The target is a DUF4168 domain-containing protein from Ignavibacteriota, possibly a single domain of it. The site is mostly helical and rich in hydrophobic side chains, with adjoining loops. The binder is a nanobody.

Target sequence: MKIRTVAMLLSISMFAAAFTVTGYGSSADDAMAVMKEYVETLESIKTVDDANAMKGKLQELGKKLSEMNGTEAEAQKLAEDPEFSELTQKMMNEVGRLMKDSEIGPIVTEAMQSISN

Starting nanobody: QVQLVESGGGLVQAGGSLRLSCAASGYTFIIIFMGWYRQAPGKERELVAGINLLIGTTYYADSVKGRFTISRDNAKNTVYLQMNSLKPEDTAVYYCAARLFYAPKYRYWGQGTQVTVSS

Here is the predicted structure of the unmutated complex.
């Protein structure tokens, strides 16, 4: 399927600076990319309106993370990457900020349930 | 490498209590969920309680709600299962499990700890 193969390569090329060897959606590099977008989405939330607007996106990204199925070696590569450690810390910081808000916190908590399952 | 070590099982009278512990070591910052499963002889392993380590929310099987409490100590990379009002039907091997950010669901398992509740 020539068109499908080209489309997949074009999708990867839009991400090329971060993923020089990625071919498919379960690599450690692909998981890093989804994690980056997850954190950026949390960072974008400043108001209740932002939280409501981003809820669907957080749910979609959490589902992607929960469905990824990497190898032990790929999981170890991710664990050893200092960029992933930094993203985890940013995620924890943003969750802390958002949970302090009595209106935003419940919305974000509901949205983040998708990552657990 | 993530390793899980369970402790706290034993023999207890019905109505009694036990506290299980699961200590995680290795690349623990990639763990996003930890839970307790149990398996009685001749039965399938079932999820009993779990905790999302990112947002702190908890899950309980209906059969244990109100009796069991999962909690965590992030400084020790340890989760606990406080089991109160134990019944003979709670008799099982209890397994700690961890789900990583990226790897297959419940990729890492503890060795299991026996809980026996006598009537």
């Amino acid at each position: 399927m020539k068109i499908r193969t080209v489309a997949m390569l074009l999708s990867i090329s839009m991400f090329a600076a971060a993923f020089t060897v990625t071919g498919y959606g379960s690599s450690a590099d692909d998981a890093m990319a989804v994690m980056k977008e997850y954190v950026e989405t949390l960072e974008s939330i400043k108001t209740v309106d932002d939280a409501n607007a981003m809820k669907g996106k957080l749910q979609e990204l959490g589902k992607k993370l929960s469905e990824m199925n990497g190898t032990e070696a790929e999981a170890q590569k991710l664990a050893e990457d200092p960029e992933f450690s930094e993203l985890t810390q940013k995620m924890m910081n943003e969750v802390g900020r958002l949970m302090k808000d009595s209106e935003i916190g419940p919305i974000v908590t509901e949205a983040m349930q998708s990552i657990s399952n | 490498q993530v390793q899980l070590v369970e402790s706290g099982g034993g023999l207890v009278q019905a109505g009694g209590s036990l506290r299980l512990s699961c200590a995680a070591s290795g690349y623990t910052f990639i763990i996003i969920f930890m839970g307790w499963y149990r398996q009685a002889p001749g039965k399938e392993r079932e999820l009993v309680a779990g905790i999302n380590l990112l947002i702190g929310t908890t899950y309980y099987a209906d059969s244990v709600k109100g009796r069991f409490t999962i909690s965590r100590d992030n400084a020790k990379n340890t989760v606990y299962l406080q089991m109160n009002s134990l019944k003979p039907e709670d008799t099982a091997v209890y397994y700690c499990a961890a789900r990583l950010f990226y790897a297959p669901k419940y990729r890492y398992w503890g060795q299991g700890t026996q809980v026996t509740v006598s009537s």

All structures and binding outcomes here are predictions, with no experimental measurements behind them. Numbering runs sequentially along each chain, without an antibody scheme. Every replacement is in the binder, and each variant is compared with the parent, the best design so far.

The first variant is Tyr102Phe in CDR3. Tyr102 lies among the target's Ala31, Met68, Ala75 and Leu78, hydrogen bonding to Glu74 and the Ser26–Ala28 backbone. The replacement is predicted to have essentially no effect on binding, and the parent stays. Phenylalanine loses those bonds but keeps most of the packing and gains a backbone bond to the target's Gly70, suggesting that the hydroxyl is dispensable.

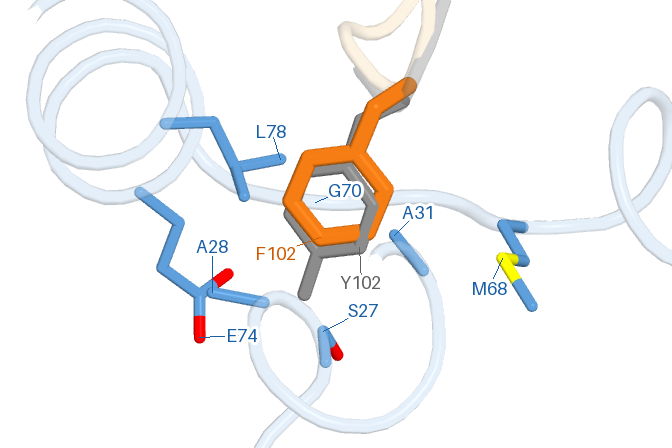
Tyr102Phe, with the old side chain gray, the new one orange and target residues, including Ala31, Met68 and Leu78, blue. Each close-up shows one of several predicted models, with close polar atoms joined by dashes; the text counts only contacts that most of the models share.

Tyr108Ala removes a CDR3 ring that touches and hydrogen bonds to the target's Glu72. Following this replacement, the binder is predicted to bind about as strongly as before, so tyrosine stays. Alanine makes no lasting contact, implying that this parent depends little on Glu72.

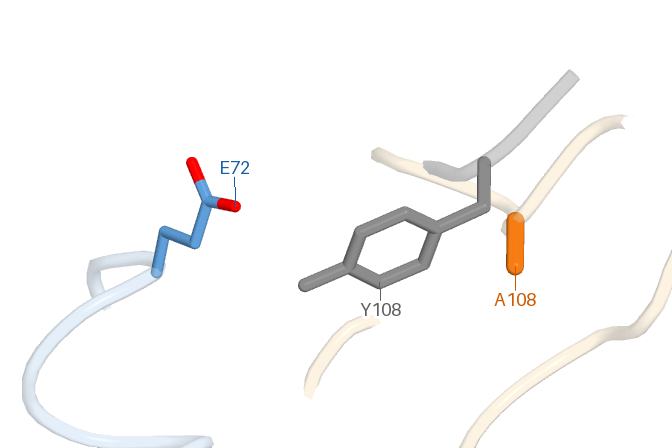
Tyr108Ala beside the target's Glu72.

Asn52Lys in CDR2 comes with Tyr106Leu in CDR3. Asn52 rests on the target's Ser116, while Tyr106 has no persistent contact. The expectation is that the pair strengthens binding, and it becomes the parent. Lys52 hydrogen bonds to the side chain and backbone of the target's Gln113, which the binder's Thr57 now also engages. Leu106 stays off the target. Lysine's longer reach is a plausible cause, though neither replacement is tested alone.

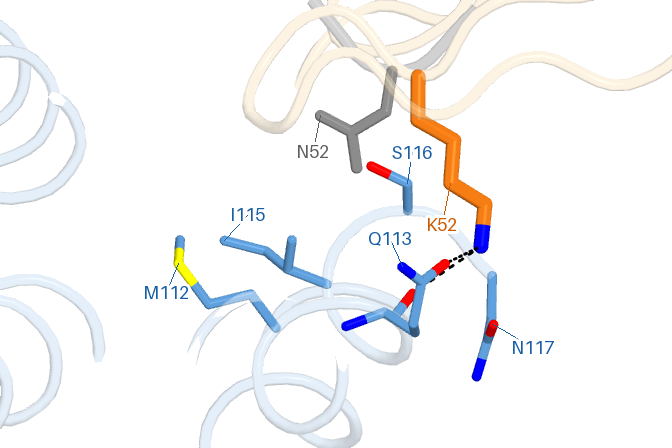
Asn52Lys with the target's Gln113, Ser116 and Asn117.

Another variant combines Tyr27Lys, Ile55Leu, Phe101Leu and Tyr102Arg. On the target, Tyr27 (CDR1) touches Gln76, Ile55 (CDR2) touches Met112 and Gln113, and Phe101 (CDR3) sits against Met35, Leu65, Leu78 and Phe84, next to Tyr102's pocket. As far as predicted binding goes, the set is strongly detrimental and is dropped. No reliable complex emerges. A charged arginine may suit the largely nonpolar pocket poorly, but the effects cannot be separated.

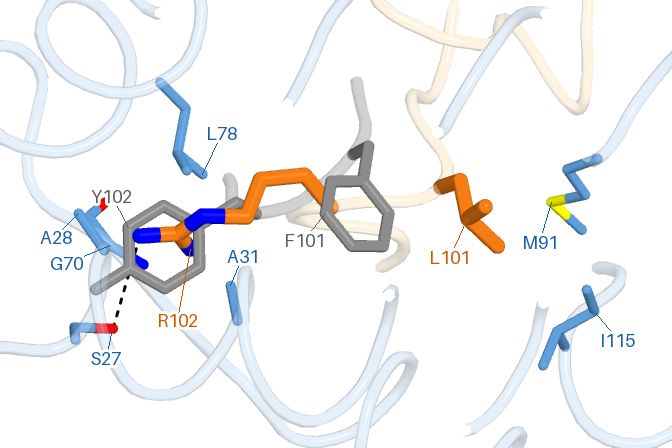
Tyr102Arg and Phe101Leu with the target's Ala31, Leu78 and Met91.

Thr57Asn alters a CDR2 residue that hydrogen bonds to the target's Gln113. Versus the parent, this variant is predicted to bind worse, so threonine is kept. Asparagine still bonds to Gln113, and the contacts do not explain the loss.

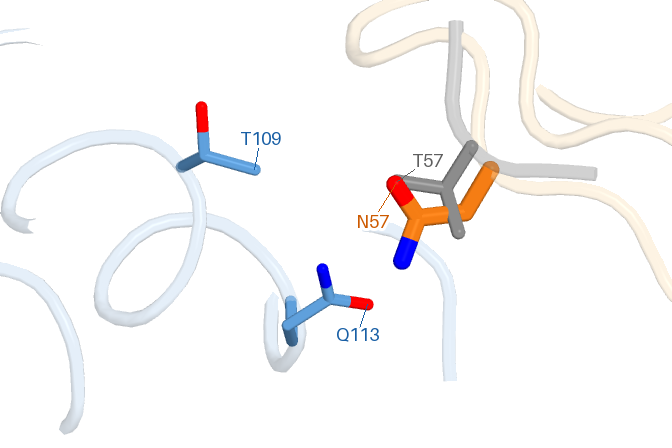
Thr57Asn near the target's Thr109 and Gln113.

Ile55Gln, Arg99Tyr, Phe101Leu and Tyr102Val come together. Arg99, in CDR3, hydrogen bonds to the backbone of the target's Ser66 and Asn117, and the others occupy the patches already described. Were the binder to take these on, the predicted result would be a large loss of binding, so the parent stands. The variant has no dependable placement. Shrinking both CDR3 rings while losing arginine's hydrogen bonds may leave too little to hold the loop.

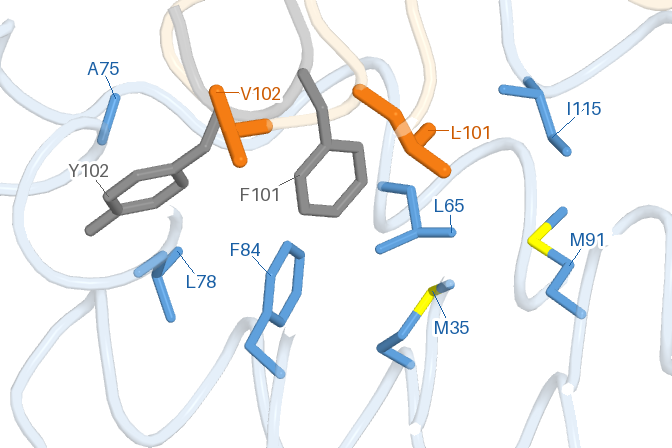
Tyr102Val and Phe101Leu with the target's Met35, Leu78 and Phe84.

Ile55Lys and Phe101Met change the residues lying on the target's Met112 and in its Met35–Phe84 patch, respectively. The pair is predicted to weaken binding greatly and is discarded. The binding mode becomes uncertain. Charge beside Met112 or a more flexible chain in the patch could be responsible.

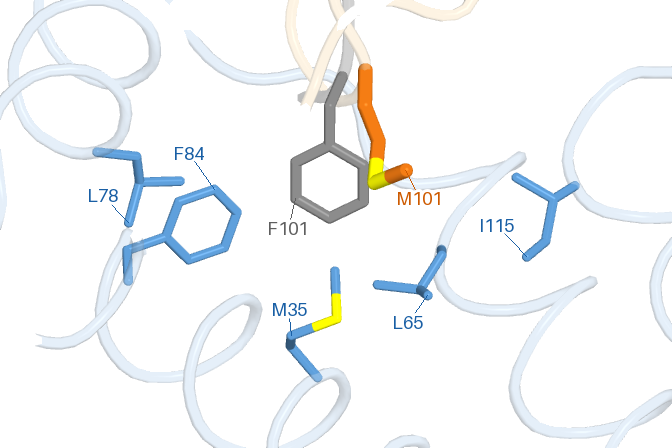
Phe101Met among the target's Met35, Leu65, Leu78 and Phe84.

The next variant carries Tyr27Lys, Lys52Thr, Phe101Asn and Arg107Glu. The old residues respectively engage the target's Gln76, Gln113, hydrophobic patch and Glu72, the last through a salt bridge from CDR3. Following these replacements, predicted binding is far weaker, and none is kept. No convincing arrangement is found. Glutamate could repel Glu72, and asparagine is a polar partner for an oily patch, though neither effect is isolated.

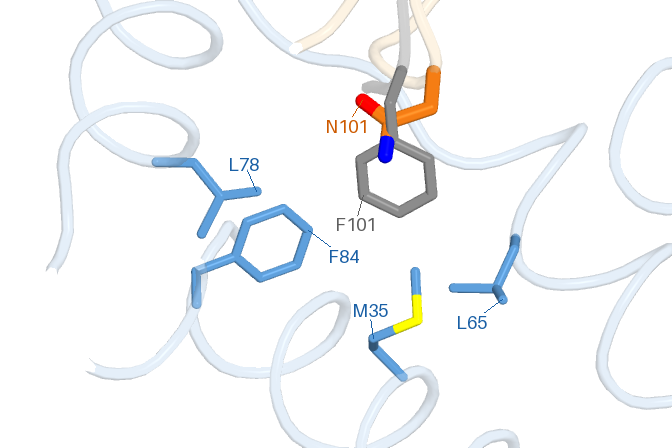
Phe101Asn laid onto the parent's pose, with the target's Met35, Leu65, Leu78 and Phe84.

Ile30Thr in CDR1 is paired with Phe101His. Both old residues touch the target's Phe84, and Ile30 also meets Ala79. The pair is expected to weaken binding, and the parent is retained. On the target, Thr30 keeps only Ala79 and His101 only Phe84. Added polarity against this hydrophobic surface probably accounts for the loss.

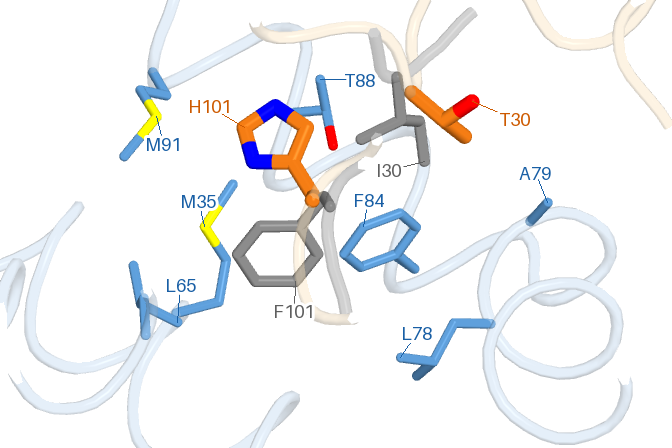
Phe101His and Ile30Thr with the target's Leu78, Ala79 and Phe84.

Leu54Phe, Ile55Thr, Phe101Tyr and Tyr102Gln span CDR2 and CDR3. Leu54 lies against the target's Met91 and Ile115, Ile55 against Met112, and the two rings in their neighboring pockets. For predicted binding, the combination is strongly detrimental and is set aside. Its position on the target is unresolved. Extra bulk at binder positions 54 and 101, or polarity at 55 and 102, could contribute.

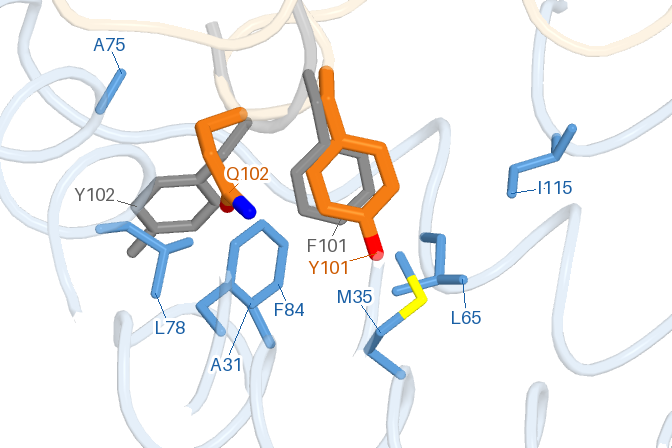
Tyr102Gln and Phe101Tyr laid onto the parent's pose, with the target's Ala31, Met35 and Phe84.

Phe29Met and Ile32Leu in CDR1 join Phe101Leu and Tyr108Val. In this parent, Phe29 has no stable contact, Ile32 grazes the target's Ile115 and Ser116, Phe101 fills the hydrophobic patch, and Tyr108 touches Glu72. Versus the parent, the variant is predicted to bind better, and all its replacements carry forward. Met29 reaches the target's Leu78, Ala79 and Phe84, Leu32 settles on Ile115, and the binder's Ile30 moves to Thr88. Leu101 keeps only the target's Phe84, and Val108 loses contact. CDR1 seems to take over surface that CDR3 vacates. Leucine at 101 is evidently tolerable here, so its earlier showings may reflect the accompanying replacements.

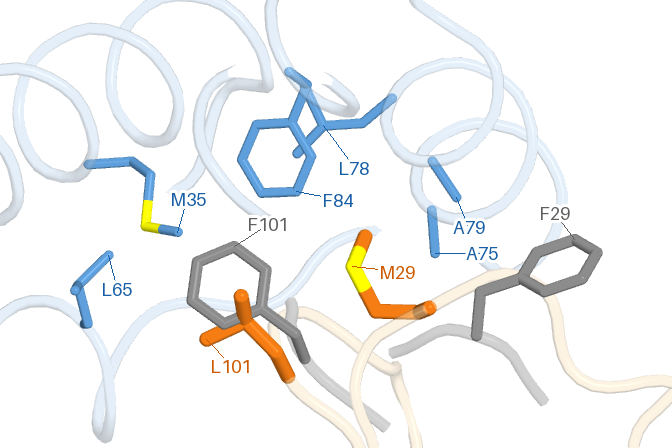
Phe101Leu and Phe29Met with the target's Leu78, Ala79 and Phe84.

Leu32Ile reverts the residue now resting on the target's Ile115. Were the binder to take it on, the predicted result would be a loss of binding, so leucine stays. Isoleucine touches the target's Ser116 instead, the binder shifts, and its Met29 loses Leu78, Ala79 and Phe84. Since the side chains are isomers, shape seems decisive: leucine branches farther from the backbone and may reach Ile115 more easily.

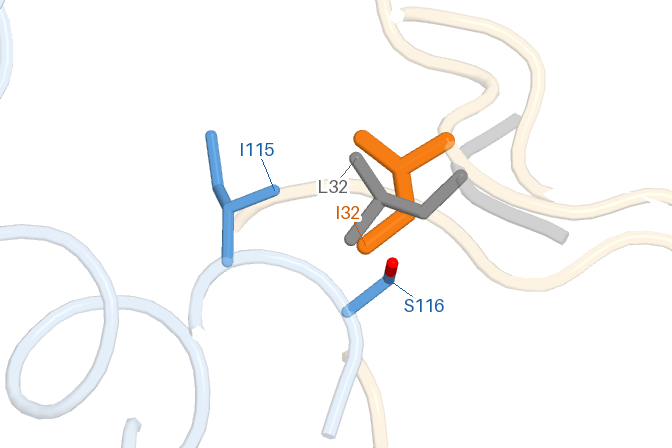
Leu32Ile beside the target's Ile115 and Ser116.

Thr28Asn, Ile55Leu, Leu101Met and Tyr102Gln form another variant. On the target, Thr28 (CDR1) brushes Ala79, Ile55 meets Met99, Met112 and Gln113, Leu101 touches Phe84, and Tyr102 occupies its pocket. The set is predicted to weaken binding greatly and is dropped. No trustworthy complex results. Losing the ring at binder position 102 is a recurring suspect, but so is replacing Ile55.

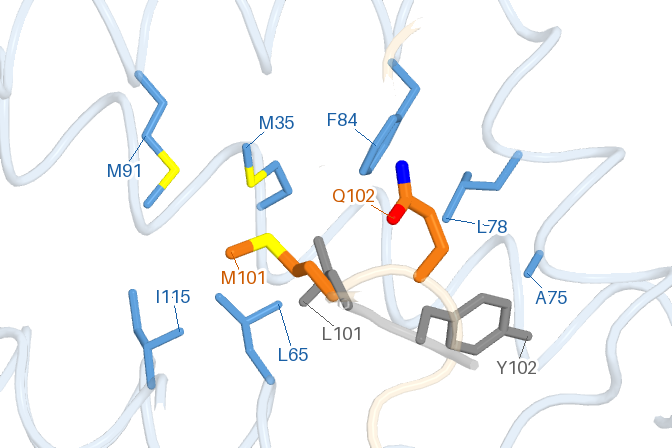
Tyr102Gln and Leu101Met with the target's Met35, Leu78 and Phe84.

Met29Phe, Lys52Asn, Leu53Ile and Val108Tyr are tried together. Met29 lies on the target's Leu78, Ala79 and Phe84, Lys52 bonds to Gln113, and neither Leu53 (CDR2) nor Val108 holds a contact. Following these replacements, the binder is predicted to bind far more weakly, and the parent stands. The binder shifts: Phe29 meets the target's Ala79 and Thr88, Tyr108 only skims Glu72, and Asn52 and Ile53 are disengaged. Losing both the methionine packing and the lysine bonds is a likely explanation.

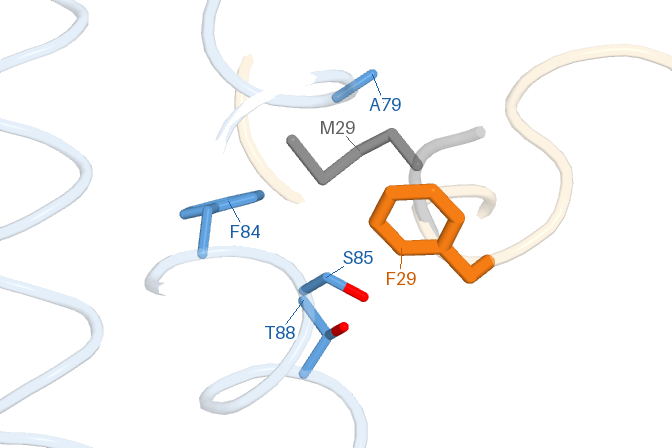
Met29Phe with the target's Ala79, Phe84 and Thr88, the parent laid onto the variant's pose.

Val108Tyr is also tested alone, replacing a valine that stays clear of the target. The expectation is that it strengthens binding, and it becomes the parent. Tyr108 rests on the target's Glu72, while the binder's Ile30 gains Met91 and Leu32 gains a backbone hydrogen bond to Ser116. Because removing this ring earlier made little difference, its value probably depends on how the other loops sit.

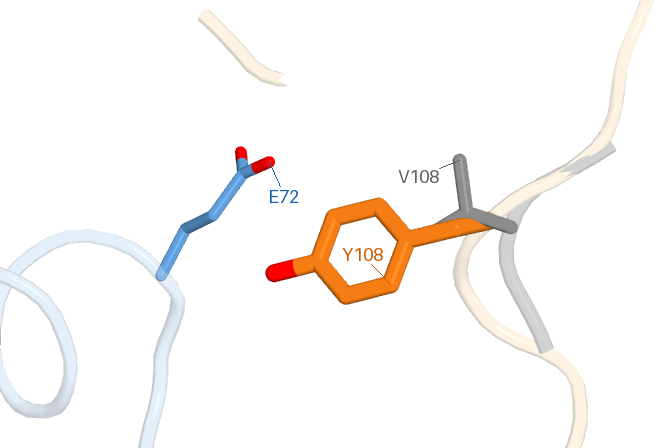
Val108Tyr beside the target's Glu72.

Ala103Met lengthens a CDR3 residue that just brushes the target's Met68 and Asn69. For predicted binding, it is roughly neutral, and alanine stays. Methionine reaches the target's Thr71, Glu72 and Ala75, and the binder's Arg107 forms a salt bridge with Glu72. Extra contact along this fairly polar edge apparently adds little.

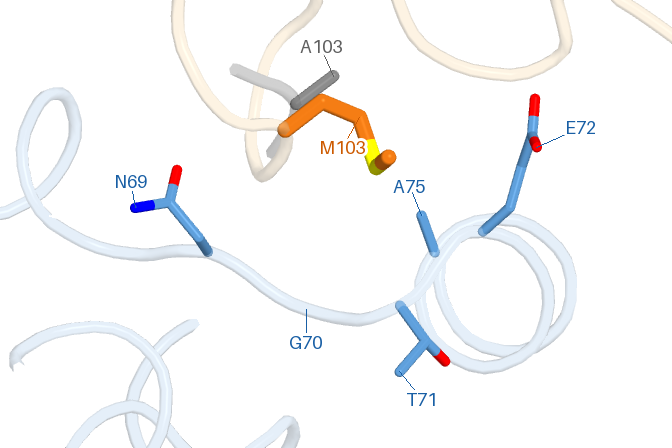
Ala103Met with the target's Thr71, Glu72 and Ala75.

The best design overall is the Val108Tyr variant, which differs from the start by Phe29Met, Ile32Leu, Asn52Lys, Phe101Leu and Tyr106Leu. It is predicted to bind far better than the start, with a confidently modelled interface.

Final nanobody: QVQLVESGGGLVQAGGSLRLSCAASGYTMIILFMGWYRQAPGKERELVAGIKLLIGTTYYADSVKGRFTISRDNAKNTVYLQMNSLKPEDTAVYYCAARLLYAPKLRYWGQGTQVTVSS

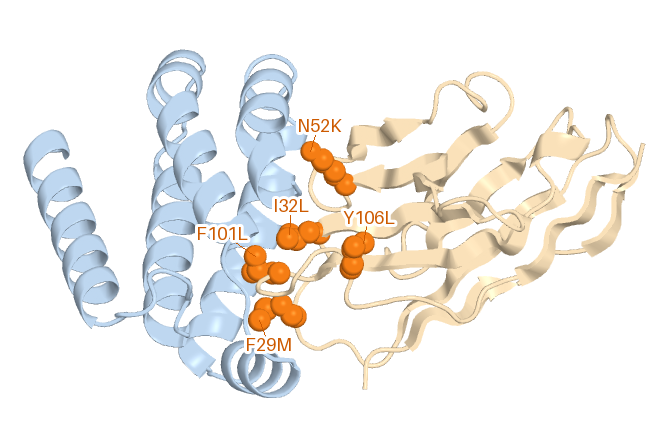
The final complex, with the target pale blue, the binder pale orange and side chains that differ from the start as orange spheres.

The predictions favor a binder that covers the target's hydrophobic surface with well-fitted side chains from all three CDRs. Binder position 102 appears to need an aromatic ring, tyrosine or phenylalanine, against the target's Ala31, Met68 and Leu78. Met29 and Leu101 share the target's Phe84, Ile30 and Leu54 cover Met91, and Ile55 covers Met112. At binder position 32, leucine is preferred to isoleucine for reaching Ile115. Around this core, the models favor the binder's Lys52 and Thr57 bonding to the target's Gln113, Arg99 bonding to backbone, and, in the final setting, Tyr108 against Glu72.

The predictions argue against asparagine at binder position 57 and find no gain from methionine at 103. They also disfavor nonaromatic residues at 102, polar residues at 30 or 101, and replacing Ile55, although these warnings come only from variants with several replacements.